A largely helical protein surface that mixes leucine, isoleucine and methionine with small polar residues poses a double problem: a binder must cover the nonpolar side chains while satisfying the hydrogen-bonding groups beside them. Here the surface belonged to a Nif11 domain-containing protein from Synechococcales, and the binder was a nanobody. All structures and verdicts on binding below came from computation, not from experiment.

Target sequence: MDNHSQGNEDNLLIDRIHALSMALRSSPNLASMVRSSTNPQQIVDIAQSLNIEISIQLLRKFSSQLSAPYWPWENQNSEMRRKFFED

Starting nanobody: QVKLEESGGGLVQAGRSLRLSCAASEHLSSLVTIGWFRQAPGKERESVAVIIVDSGVISYADSVKGRFTISRDNAKKTLYLQMNSLKPEDTAVYYCAALLFDSGGKKSWGQGTQVTVSS

The two are predicted to dock like this:
């Protein structure tokens, strides 16, 4: 198995993170729900209800680049962000 | 918190249309999202069409784009799904679901209505 298949899948899932971010930018109520999330499954569930399929793994991978105020780890140190994703 | 009641399902020939209704116990403007989901036998429940209430943005599953139309009547507290050009693959239980502000991300679900599309 080569990395080509996994790299292509990651690119498609990155587009899904961008779609979620656009929805959050357009909806203060939805953004507030994401901001109030206490675990990553809650965010995944919100995305799924919008036909945006993401994984906790993908969300964790890009969390350091997701700096908008509505992300629940915004302004947290790296240990606190890591703890949000700890299973 | 919100009660949702679906109606309008039934048996229909492929190529025909159905319109589903979902009556909500609360004004639709009090919801974060409201939409339609479906579950076919042996498959996981999937999102079909969803309205983000405060923005008005609508999202459809790729498999139904161009055939299904979600709409609402706020005065009647009712959500609709117009399903045109039905295919046997659309056979499923269709659920109305809403996301409320204080839900912690959990949706409120209706009981579901069966749609069966015969060839």
């Amino acid at each position: 198995m080569d990395n080509h298949s996994q790299g292509n899948e990651d690119n498609l899932l990155i587009d899904r993170i961008h779609a979620l971010s656009m929805a959050l930018r357009s909806s203060p109520n939805l953004a507030s729900m994401v901001r109030s999330s206490t675990n990553p499954q809650q965010i995944v569930d919100i995305a799924q209800s919008l036909n945006i399929e993401i994984s906790i793994q993908l969300l964790r991978k890009f969390s350091s680049q997701l700096s908008a105020p509505y992300w629940p780890w915004e302004n947290q140190n790296s240990e606190m962000r890591r703890k949000f994703f700890e299973d | 918190q919100v009660k949702l009641e679906e109606s309008g399902g039934g048996l229909v020939q492929a190529g025909r249309s159905l319109r589903l209704s979902c009556a909500a116990s609360e004004h639709l403007s009090s919801l974060v999202t409201i939409g339609w989901f479906r579950q076919a036998p042996g498959k996981e429940r999937e999102s079909v069409a969803v309205i983000i209430v405060d923005s008005g943005v609508i999202s459809y599953a790729d498999s139904v784009k161009g055939r299904f139309t979600i709409s609402r009547d706020n005065a009647k507290k009712t959500l609709y799904l117009q399903m045109n050009s039905l295919k046997p693959e659309d056979t499923a239980v269709y659920y109305c679901a809403a996301l409320l502000f204080d839900s912690g991300g959990k949706k409120s679900w209706g009981q579901g209505t069966q749609v069966t599309v015969s060839s």

Residues are numbered sequentially along each chain, without an antibody numbering scheme. Every substitution was made in the nanobody, and each candidate was compared with the reference, the best design up to that point.

The first candidate, Ser55His in CDR2, was predicted to be severely damaging. Serine had rested against target Ser26, whereas histidine left no reliable model of the complex. Its ring may have been too bulky there.

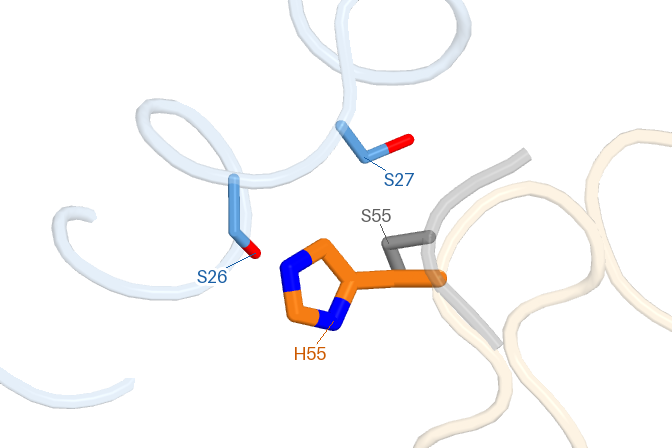
Ser55His near target Ser26 and Ser27, with the old side chain gray, the new one orange and target residues blue. Here and below, any dashes link polar atoms that lie close in one sampled model; the text goes by what most predictions agree on, which may be fewer bonds.

Combining Ile52Leu with Ser55His, both in CDR2, was also predicted to be severely damaging. Ile52 had packed against target Leu50, but no convincing binding arrangement remained. Since His55 alone had the same effect, little could be learned about leucine.

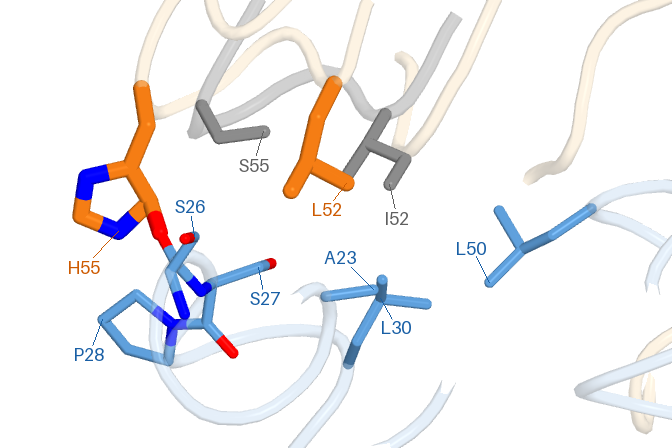
Ile52Leu and Ser55His near target Ser26, Leu30 and Leu50.

Ser55Asn was predicted to be tolerated. The compact amide replaced simple packing with hydrogen bonds to the backbone and side chain of target Ser26. Meanwhile, the backbone of nanobody Gly104 lost its hydrogen bond to target Gln42, perhaps cancelling the gain. The reference was unchanged.

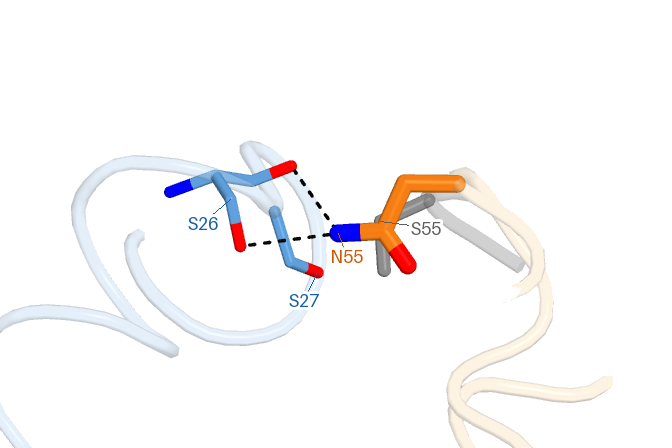
Ser55Asn beside target Ser26 and Ser27.

For Asp54Ser, also in CDR2, the predicted effect was severely damaging. Aspartate had nestled against target Ser27 and Asn29, hydrogen-bonding to the former and to the backbone of the latter. Serine yielded no trustworthy complex, plausibly because a short hydroxyl side chain could not bridge these partners as a carboxylate did.

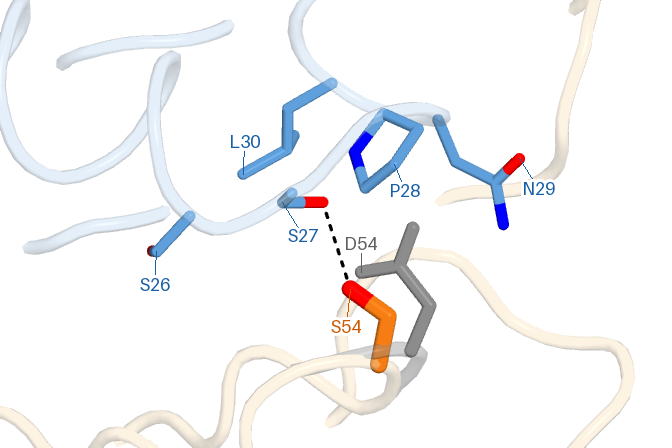
Asp54Ser near target Ser27, Pro28 and Asn29.

Val32Arg in CDR1 was predicted to be highly damaging. Valine had lain against target Asn29, Leu30 and Met33, and with arginine the nanobody could not be placed reliably. A long, charged side chain probably suited this mostly nonpolar patch poorly.

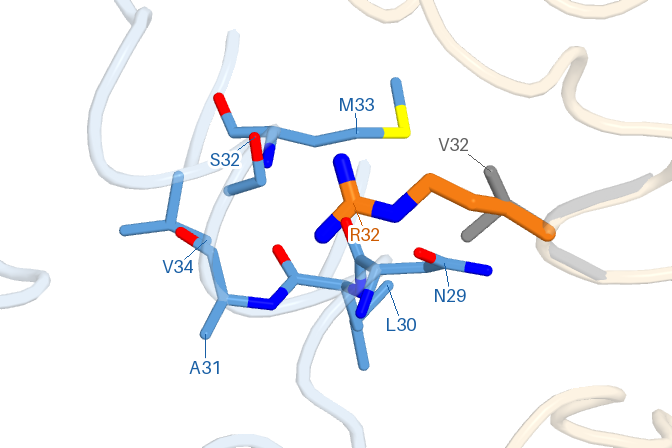
Val32Arg, overlaid on the reference pose, near target Asn29, Leu30 and Met33.

The CDR2 pair Ser55Pro and Ser59Asp was predicted to be severely damaging, and no dependable pose emerged. Besides the contact at position 55, the reference had hydrogen bonds from Ser59 to target Asn51 and the Leu50 backbone. Proline restricts a loop, and aspartate cannot normally donate a hydrogen bond, so either might have been responsible.

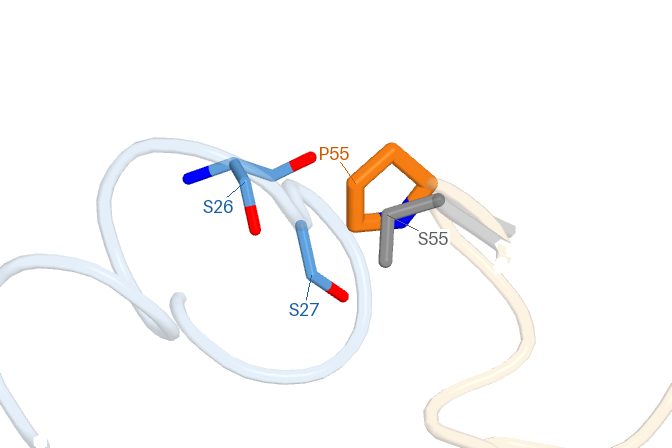
Ser55Pro, overlaid on the reference pose, beside target Ser26 and Ser27.

Ser55Asn together with Lys107Arg in CDR3 was predicted to be advantageous. Asn55 again hydrogen-bonded to target Ser26, while arginine extended lysine's contact with target Ser49 to Gln48, although some framework and CDR2 contacts were lost. Because Asn55 alone had been neutral, the broader arginine side chain probably contributed, independently or in partnership. This candidate became the reference.

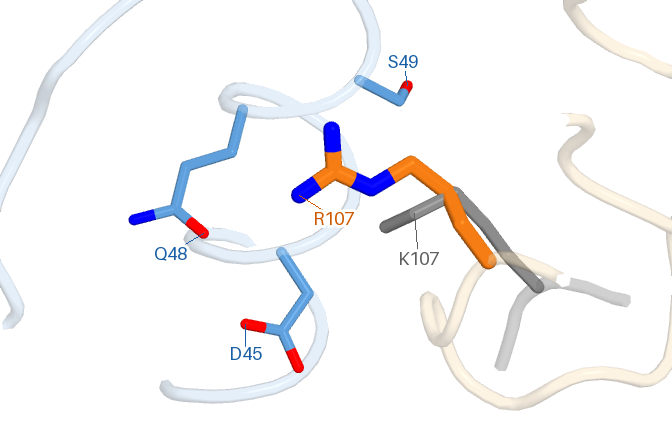
Lys107Arg beside target Asp45, Gln48 and Ser49.

Val50Ile with Asn55His, both in CDR2, was predicted to be strongly damaging. Val50 had only grazed target Ser49, whereas Asn55 had supplied hydrogen bonds to target Ser26. As in the earlier His55 candidates, no credible pose was found, so isoleucine could not be judged separately.

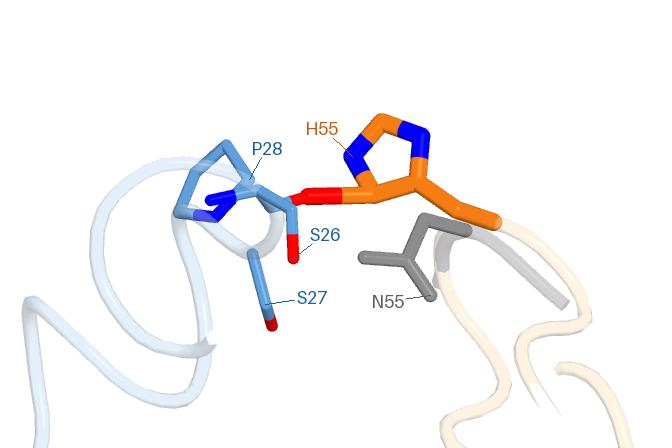
Asn55His near target Ser26, Ser27 and Pro28.

Gly105Pro in CDR3 was predicted to be severely damaging. Glycine had made only glancing contact with target Met33, Gln42, Asp45 and Ile46, and proline left the complex uncertain. Those light contacts did not explain the result, though a stiffened loop might.

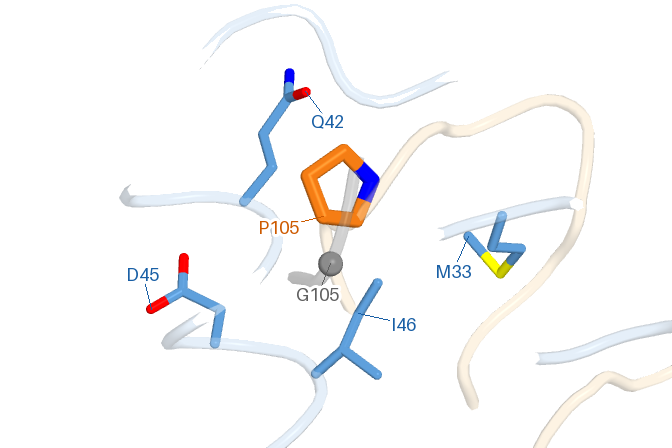
Gly105Pro near target Met33, Gln42, Asp45 and Ile46.

Leu99Tyr, also in CDR3, was predicted to be tolerated. The aromatic ring kept leucine's contact with target Met33 and reached Ile46 as well. Gains and losses elsewhere, including Arg107 leaving target Gln48, apparently balanced out, and the substitution was not retained.

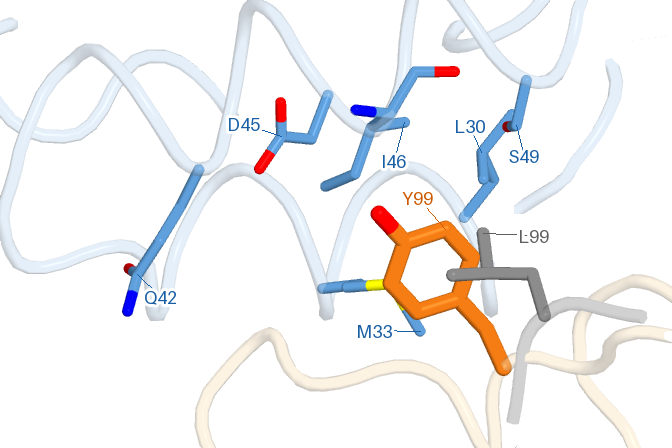
Leu99Tyr near target Met33 and Ile46.

The prediction for Thr33Ile in CDR1 was advantageous. Threonine had scarcely reached target Leu30, Ser49 and Leu50, but isoleucine packed against them all. Exchanging a hydroxyl for a larger hydrocarbon group probably filled the space between the leucines better. Nanobody Arg107 also traded its contact with target Gln48 for a hydrogen bond to Ser49. Ile33 joined the reference.

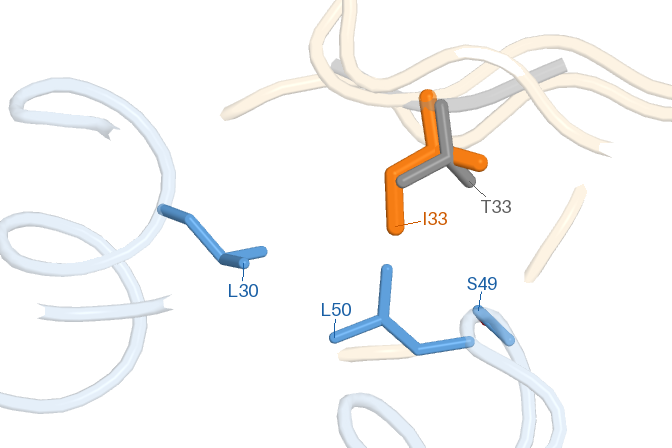
Thr33Ile among target Leu30, Ser49 and Leu50.

On this background, Gly105Pro was predicted to be damaging, though less so than before. Proline replaced glycine's faint contacts with packing on target Met33, Ser36 and Ser37. However, nanobody Lys106 lost its salt bridge to target Asp45, and Ile33 lost contact with target Ser49, which may have outweighed the new packing.

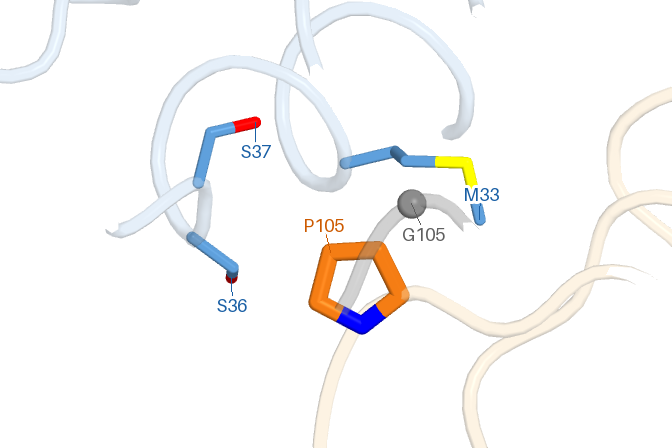
Gly105Pro near target Met33, Ser36 and Ser37, with the previous binder overlaid on the new pose.

Introduced together, Leu99Tyr and Gly105Pro were predicted to be advantageous. Tyrosine spanned target Met33 and Ile46, while proline now lay against target Ser37 and Gln42. The Lys106 salt bridge again disappeared, but Ile33 kept its contacts. Neither substitution had helped alone, which suggested cooperation: tyrosine may have seated the loop where proline's rigidity became useful. Both entered the reference.

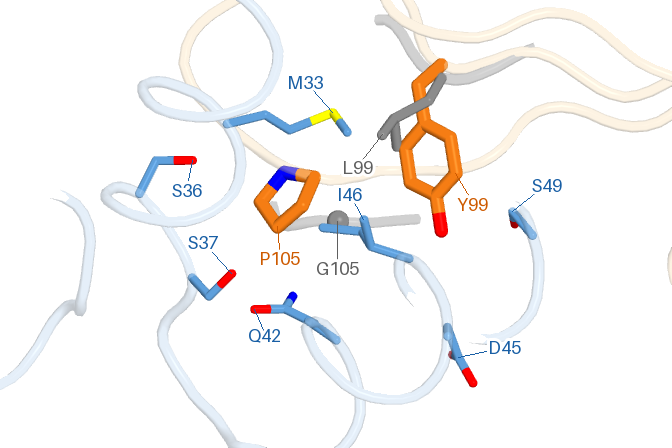
Gly105Pro and Leu99Tyr near target Met33, Ser37, Gln42 and Ile46, with the previous binder overlaid on the new pose.

Ser103Asp with Pro105Phe, both in CDR3, was predicted to be severely damaging. Position 103 had no stable target contact before or after. Phenylalanine kept proline's partners and added target Met33, Ser36 and Ile46, but Arg107 lost a hydrogen bond to the target Asp45 backbone. Wider contact was evidently insufficient; the added charge, the bulk or the loss of rigidity could each have been at fault.

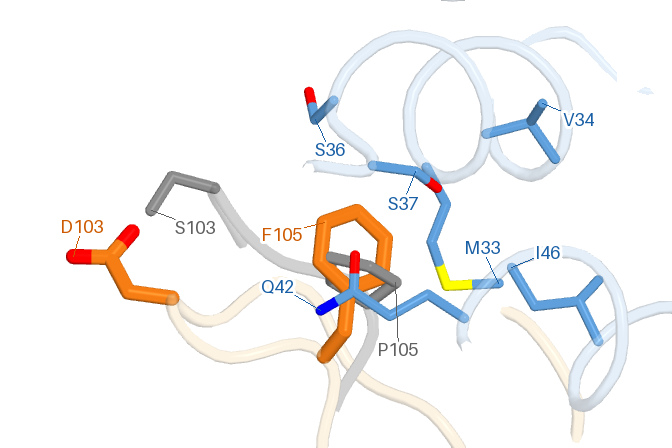
Pro105Phe and Ser103Asp near target Met33, Ser37, Gln42 and Ile46.

Val32Leu combined with Tyr99Trp was predicted to be highly damaging. Leucine lost valine's contact with target Leu30. Tryptophan kept tyrosine's partners, reached target Asp45 and hydrogen-bonded to Ser49, yet nanobody Pro105 and Val50 lost packing. Either enlargement may have pushed neighbouring residues off the surface.

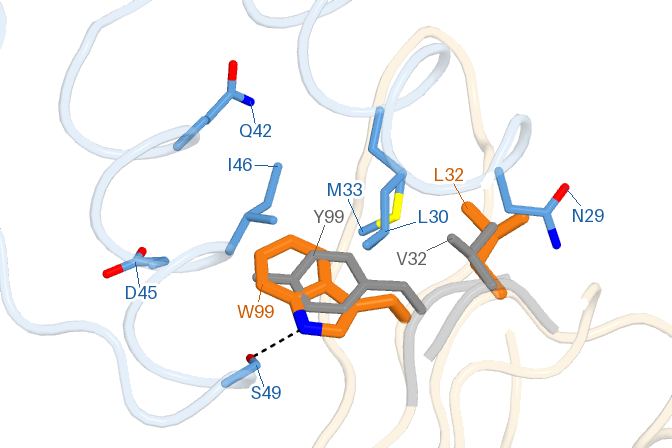
Tyr99Trp and Val32Leu near target Leu30, Met33, Ile46 and Ser49.

Predictions for Ile52Gln with Tyr99His were likewise severely damaging. Glutamine still touched target Leu50, and histidine retained Met33 and Ile46 while adding a hydrogen bond to Ser49. However, nanobody Val50 left target Leu50, and Ser59 lost its hydrogen bonds. Both substitutions put more polar groups against hydrocarbon, a likely cost that could not be apportioned between them.

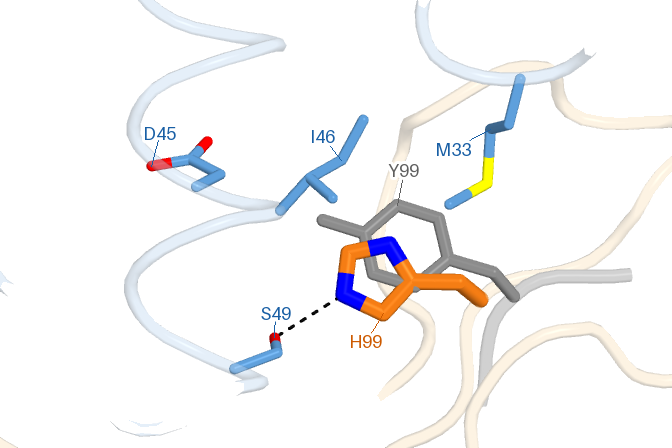
Tyr99His near target Met33, Ile46 and Ser49.

Val32Gln with Tyr99Asp was predicted to be severely damaging and gave no reliable complex. Both original side chains had covered target Met33, with valine also on Leu30 and tyrosine on Ile46. An amide and a carboxylate were probably poor substitutes, since polar groups are costly to bury without partners.

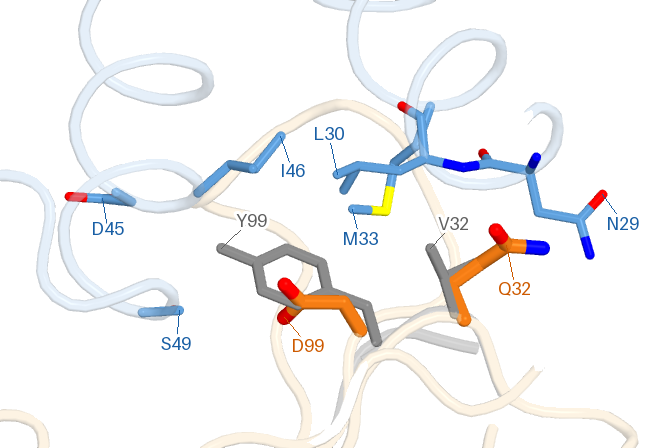
Val32Gln and Tyr99Asp, overlaid on the reference pose, near target Leu30, Met33 and Ile46.

The best design overall carried Thr33Ile, Ser55Asn, Leu99Tyr, Gly105Pro and Lys107Arg. It was predicted to be far superior to the starting nanobody, with a confidently modelled interface.

Final nanobody: QVKLEESGGGLVQAGRSLRLSCAASEHLSSLVIIGWFRQAPGKERESVAVIIVDNGVISYADSVKGRFTISRDNAKKTLYLQMNSLKPEDTAVYYCAAYLFDSGPKRSWGQGTQVTVSS

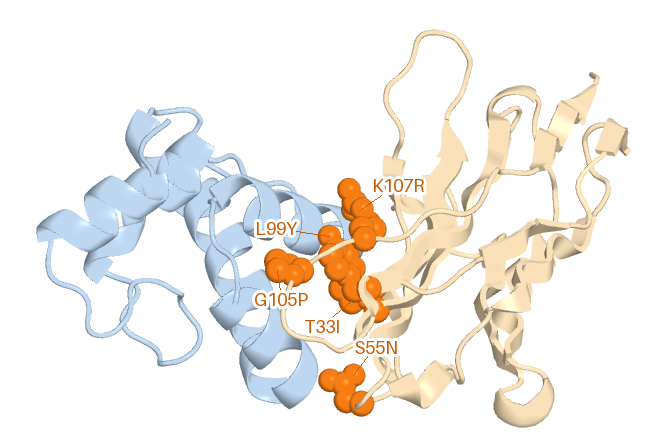
The final complex, with the target pale blue, the nanobody pale orange and side chains that differ from the start shown as orange spheres.

Taken together, the predictions favored close nonpolar coverage of target Leu30, Met33, Ile46 and Leu50. The nanobody supplied this with aliphatic side chains at positions 32, 33, 50 and 52 and with Tyr99, which helped only alongside Pro105. Around that core, they favored well-placed polar groups: Asp54 at target Ser27 and Asn29, a compact Asn or Ser at position 55 beside target Ser26, Ser47 and Ser59 along target residues 49 to 51, and Arg107 at target Asp45 and Ser49.

They disfavored histidine at position 55, serine at 54, arginine at 32, and proline at 105 without Tyr99. Candidates with bulkier or more polar residues over the nonpolar patch also fared badly, although those substitutions came in pairs. For this target, the models favored side chains that fitted together over side chains that merely touched more surface.